The target is an acylphosphatase from a bony vertebrate: MFGYGLNVFWLLTHFILFPLSQFAMSSKYASVDFEIFGNVQGVCFRMYTEDQAKKLGVNGWVKNTRQGTVIGQVQGPPEKVSEMKHWLRYVGSPSSRIDRAEFTNERDISKLEIRGFGTRY

The starting binder is a nanobody (VHH): AVQLQASGGGFVQPGGSLRLSCAASGFTSSKYVMGWFRQAPGKEREFVSSIASYSGTTNYADSVKGRFTISRDNSKNTVYLQMNSLRAEDTATYYCAKIDYFRGATEEVYWGQGTQVTVSS

Predicted structure:
């Protein structure tokens, strides 16, 4: 009789702890959305963004907006995403002037959701 | 406490060279970006160059590409900026910075004291 009660406790303990452990251990990539403000259209910003993303080995996309900004998404190993954020904030294309960078929706992901890096229209 | 000490500034003729050093102390992390920024009187501080501690990835502002070289010595926590073919427009106060991206969208920037570079005949 007593053995059945202990088995139920054992199962409940493993169930609660196991899901949290799996989520924490399975994240290998990061994803971040970006919007870049300044003189960033008409200066080859999207082309240089693709080139930089390929050099760093990150996936995602980049697009001009009607409001004059550049938006996109970067996915990859967290350290490479951080390096891409640095480039987007401080470096950019040779003729660009970057006044501000906004990074949103930054999250851990277990699988890349985008293949390669490309320009969207 | 993070402390950044920049040195190596001075007076030099156009076409000359200087080497700046930035000795860093007070960090426990080995994953950060070190960079150089400069500010001429009456102008905004501008990005010059950066190097990632963990990958060695370098970036340069277009105005200094081919003339300046950033490097690091991790055993001494020191970053160097070799400045060749100096021009009058390179005259500025140069600041070393440590930039952390591990806390999400907002970077944390730690600034050193500046070192003056004057390029004049």

The site centres on a helical stretch of the target from E79 to V91, with acidic E79 and E83 at one end, H86 in the middle, and the hydrophobic surface of Y90 and V91 at the other. Around it lie target Q52 and L56 in another helix, P94 and E106 in loops, and R107 and D108 in a strand.

In the starting design, the nanobody's CDR1 and CDR2 loops face the acidic end, all three CDRs meet at target H86, and framework residues F37 and F47 cover the hydrophobic end. Residues are numbered sequentially along each chain, not by an antibody scheme. All structures and effects on binding described here are computed, not measured. Each variant is built on the current lead, initially the starting design, and compared with it.

## Variant 1: A52P

Binder A52, in CDR2, only grazes target E83. With proline in its place, predicted binding is essentially unchanged. The ring rests more fully against E83, but the added contact brings no evident advantage, and alanine stays.

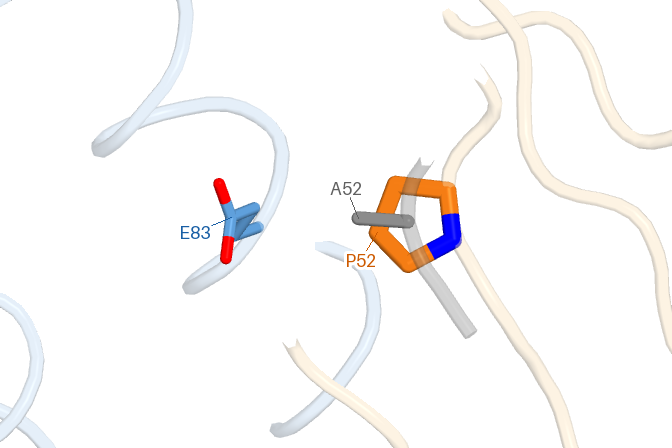
A52P beside target E83, with the old side chain in gray, the new one in orange and the target in blue. Throughout, dashed lines are the polar contacts of just the one model drawn; only those that persist from model to model count as bonds in the text.

## Variant 2: I99L

This mutation replaces I99 of CDR3, which lies against target Y90, with its isomer leucine. The variant is expected to be a weaker binder and is set aside. Leucine still touches Y90, but binder E107 loses its hydrogen bond to that tyrosine. Moving the side chain's branch point may disturb the local geometry enough to cost a neighbour its interaction.

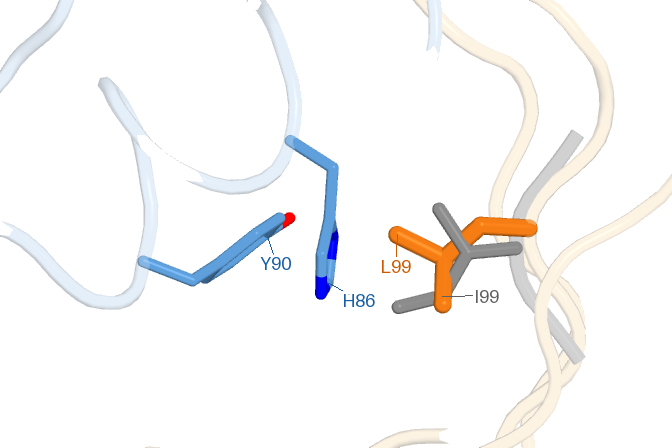
I99L with target H86 and Y90.

## Variant 3: E107W

Binder E107, the CDR3 residue that hydrogen-bonds to target Y90, becomes tryptophan. The mutation is expected to hurt, so glutamate is retained. The indole lies against target K85, R89 and F103, and the bond to Y90 is gone. As with I99L, a poorer result accompanies the loss of this bond, which suggests that broader packing does not make up for a well-placed polar partner.

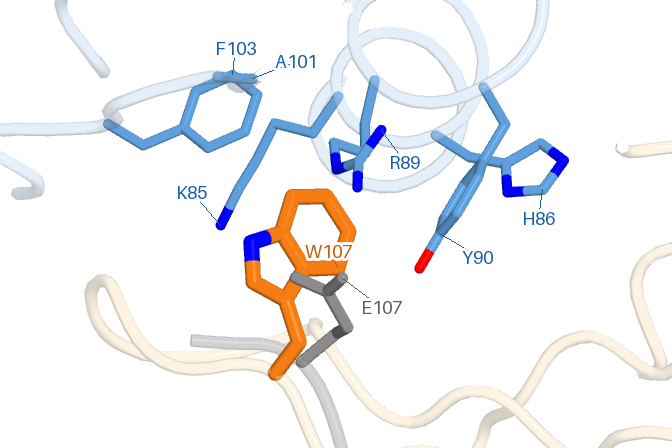
E107W among target K85, H86, R89, Y90, A101 and F103.

## Variant 4: V33I

In CDR1, V33 sits against target H86, and isoleucine lengthens it by one carbon. Predicted binding is improved, and this variant becomes the current lead. I33 keeps the contact with H86, while binder Y101 gains packing against target K85. The larger side chain probably fills the space beside the histidine better while preserving valine's β-branched shape.

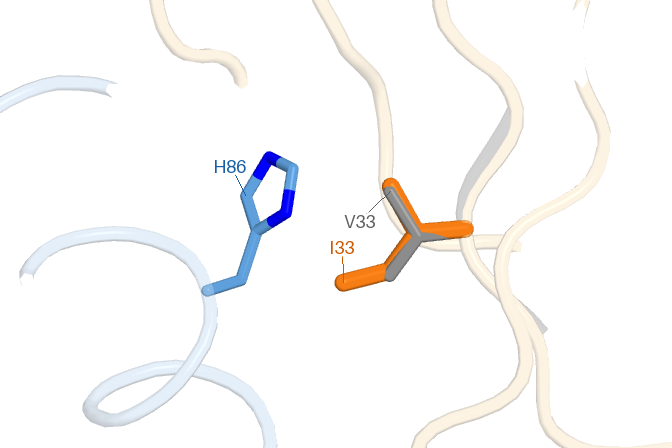
V33I next to target H86.

## Variant 5: S50I/G104L

Binder S50, in CDR2, both touches and hydrogen-bonds to target H86, while G104 in CDR3 bonds through its backbone to target K85. Changing them to isoleucine and leucine is expected to hurt greatly, and neither mutation is kept.

The complex can no longer be modelled with confidence, so no new contacts can be assigned. Isoleucine lacks the serine hydroxyl, and leucine restricts a backbone that glycine leaves flexible. Either or both could be responsible.

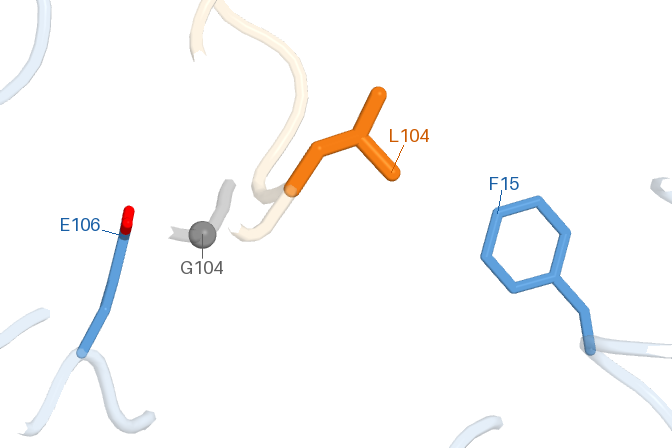
The G104L mutation, drawn with target F15 and E106.

## Variant 6: Y54R

Arginine replaces Y54, a CDR2 residue lying against target E79 and E83. The result is expected to be a stronger binder and becomes the current lead, now carrying V33I/Y54R.

R54 packs against E79 and forms a salt bridge with it. A positive side chain plausibly suits this acidic end of the helix better than an aromatic ring does. The gain comes even though binder K31 loses its own salt bridge to E79 and binder G104 its backbone bond to target K85.

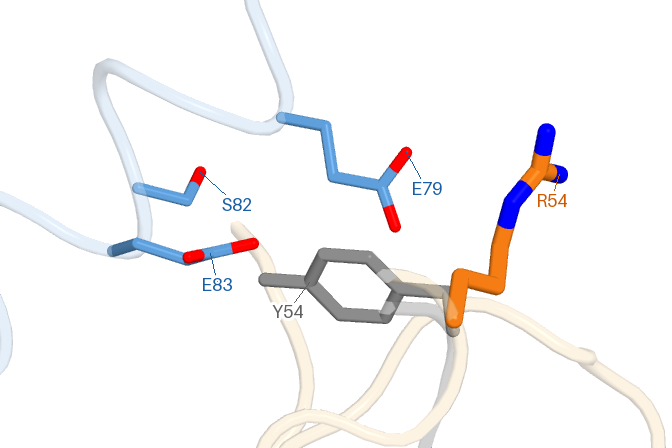
Y54R with target E79, S82 and E83.

## Variant 7: T58E

T58 of CDR2, in marginal contact with target K55, is changed to glutamate. Predicted binding stays about the same, and the mutation is not carried forward. Although a carboxylate could in principle pair with the lysine, E58 finds no lasting partner on the target. The position seems too peripheral for the charge to matter.

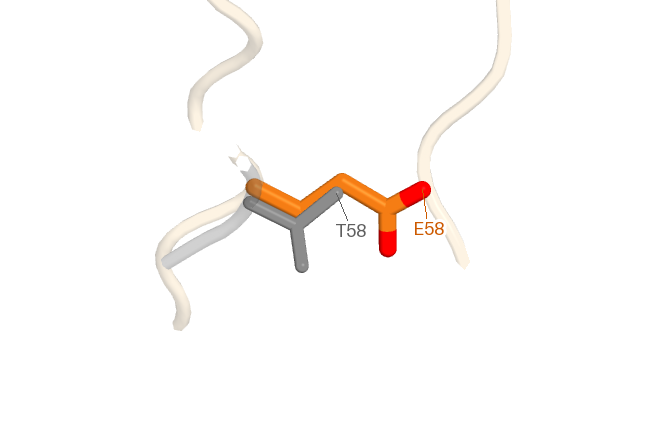
T58E, with no target residue near enough to be drawn.

## Variant 8: S50T/F102D

Threonine adds a methyl group to binder S50, the hydrogen-bond partner of target H86. Aspartate replaces F102 of CDR3, which brushes target K85 and E106. Predicted binding is sharply reduced, and the current lead stands.

No reliable binding arrangement emerges. Threonine retains a hydroxyl, but its methyl may crowd H86, while the aspartate may be repelled by target E106. The paired mutations leave these explanations unresolved.

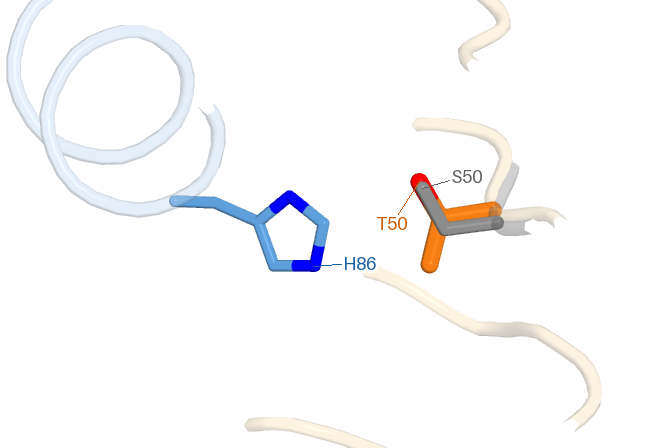
The S50T mutation beside target H86.

## Variant 9: S50L

Here binder S50 changes alone, trading the small polar group that bonds to target H86 for leucine. This variant is expected to be a far weaker binder and is dropped. Its placement on the target is uncertain, but the result shows that a mutation at position 50 is enough to undo the predicted interface. Every replacement tried here is larger than serine, consistent with a tight space beside H86, although leucine also removes the hydrogen bond.

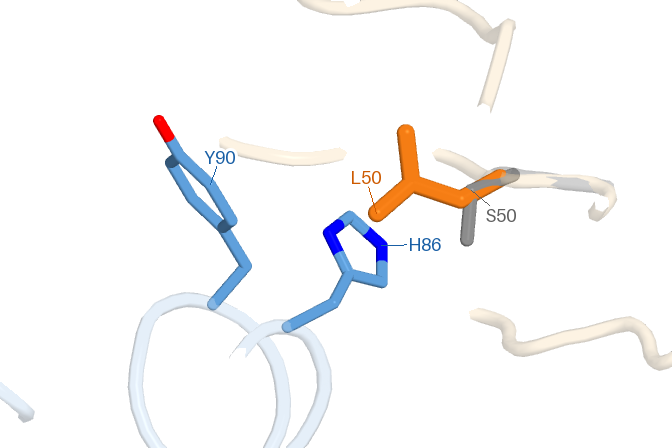
S50L laid onto the pose of the earlier design, with target H86 and Y90.

## Variant 10: I99T

In the current lead, binder I99 makes only glancing contact with target H86 and Y90. Substituting threonine is expected neither to help nor to hurt, and isoleucine remains.

T99 has no persistent target contact, but binder Y101 gains a hydrogen bond to target E83 and binder F102 settles against target K85. These adjustments may offset a small loss. Threonine also shares isoleucine's β-branch, which could explain why it is tolerated where leucine, in an earlier lead, is not.

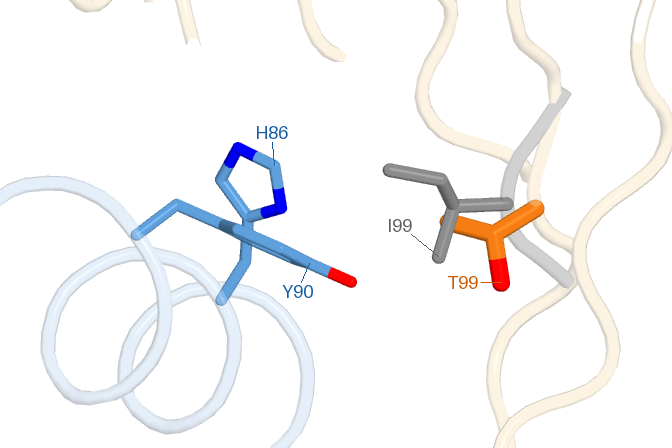
I99T with target H86 and Y90.

## Variant 11: I33P

Proline takes the place of binder I33, which rests on target H86. Predicted binding is greatly reduced, so isoleucine is kept. The modelled complex is too uncertain to show new contacts. Proline removes a backbone NH and constrains the chain, so it may distort the end of CDR1 as well as giving up isoleucine's fit against the histidine.

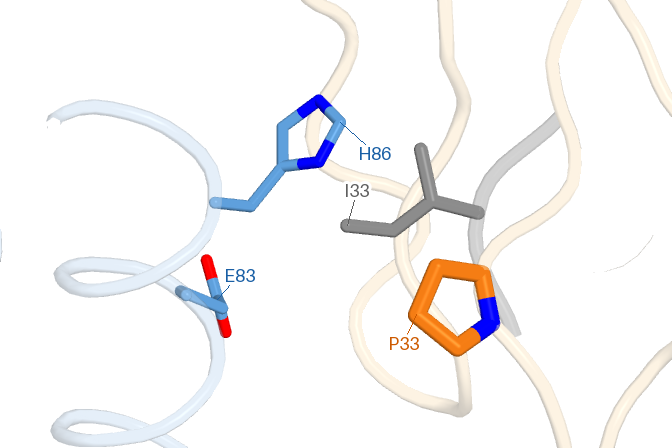
I33P with target E83 and H86.

## Variant 12: I33L/Y101D

This variant puts leucine at binder I33, against target H86, and aspartate at Y101 of CDR3, which in the current lead touches target S82. Together the mutations are expected to hurt severely, and both are discarded.

There is no dependable model of the bound state. Exchanging an aromatic ring for a negative charge near target E79 and E83 is a plausible cause, but the altered branching at position 33 may also contribute.

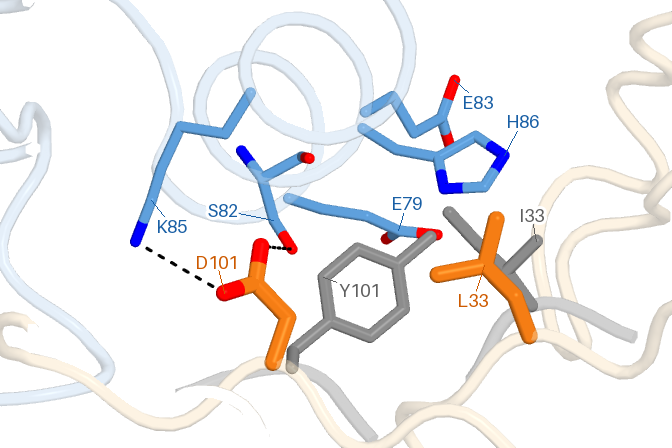
I33L/Y101D with target E79, S82, E83, K85 and H86.

## Variant 13: K31S/F102P

K31 of CDR1, which by now has no stable contact with the target, becomes serine. Binder F102, lightly touching target K85 and E106, becomes proline. The pair is expected to help, and both mutations join V33I/Y54R in the current lead.

The new side chains' own contacts explain little: S31 just reaches target E79, and P102 skims the same residues as the phenylalanine. Elsewhere, binder I99 packs against target Y90 again and binder E107 gains contact with target R89. Proline may hold CDR3 in a favorable shape, but neither mutation is tested alone, so the credit cannot be assigned.

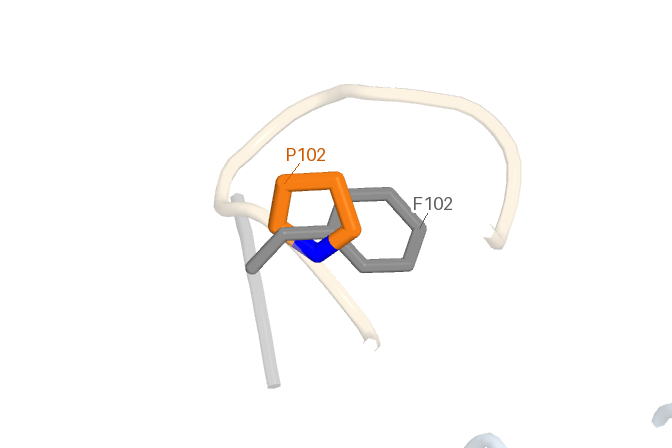
The F102P mutation, with no target residue close enough to be drawn.

## Variant 14: T57Y

Binder T57, in CDR2, hydrogen-bonds to target E83. With tyrosine there, predicted binding is about level with that of the current lead, which is retained. The longer side chain reaches the other helix, hydrogen-bonding to target Q52 and lying against Q52 and L56. These contacts appear to compensate for the lost bond to E83 without exceeding it.

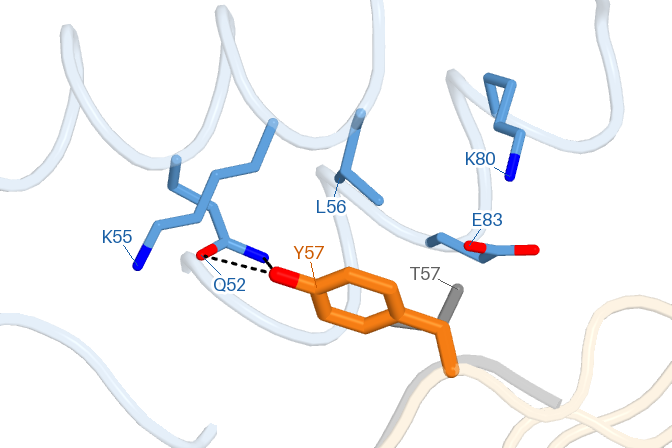
T57Y with target Q52, K55, L56, K80 and E83.

## Variant 15: R103H

Histidine replaces R103 of CDR3, which lies along target E106 and forms a salt bridge with target D108. The mutation is expected to make little difference and is not adopted. H103 hydrogen-bonds to D108 and packs against target E106 and R107, while binder I99 and E107 lose their packing against target Y90 and R89, respectively. The gains and losses seem roughly to cancel.

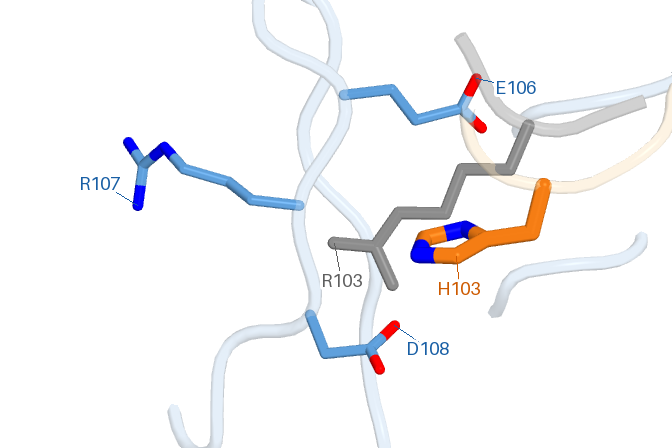
R103H with target E106, R107 and D108.

## The resulting design

The best design overall is variant 13, which carries K31S/V33I/Y54R/F102P: AVQLQASGGGFVQPGGSLRLSCAASGFTSSSYIMGWFRQAPGKEREFVSSIASRSGTTNYADSVKGRFTISRDNSKNTVYLQMNSLRAEDTATYYCAKIDYPRGATEEVYWGQGTQVTVSS

It is expected to be a far stronger binder than the starting design, and its interface is modelled with confidence.

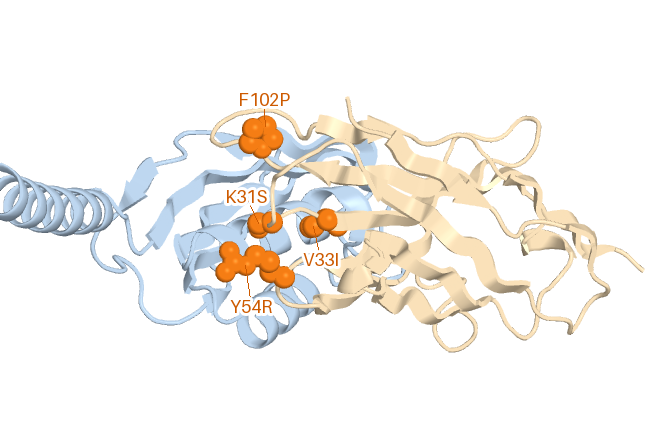
The whole final complex, with the target in pale blue, the binder in pale orange and the side chains that differ from the start as orange spheres.

## What the target asks of a binder

The predictions favor a close fit around target H86. The binder supplies a β-branched hydrophobic residue at position 33, where isoleucine is preferred to valine, a small hydrogen-bonding serine at 50, and a tyrosine at 101 that bonds to H86 and also lies against target K85.

At the acidic end of the helix, they favor positive charge and hydrogen-bond donors: binder R54 pairs with target E79, while binder S55 and T57 bond to target E83. At the other end, binder F37, F47 and I99 give target Y90 a hydrophobic surround, and the carboxylate of binder E107 engages both Y90 and target R89. The framework phenylalanines are never varied, so their role is inferred from contacts alone.

The edges are more permissive. Binder positions 52, 57, 58 and 103 each accept the alternative tried with no clear predicted gain, while serine at 31 and proline at 102 are favored as a pair.

The predictions argue against bulk at binder position 50, proline at 33, leucine at 99 and tryptophan at 107. Aspartate at 101 or 102 and leucine at 33 or 104 are also suspect, though each is seen only alongside another mutation. Overall, they favor small refinements of shape at the centre and complementary charge at the acidic end, with the hydrogen bonds to target H86 and Y90 left intact.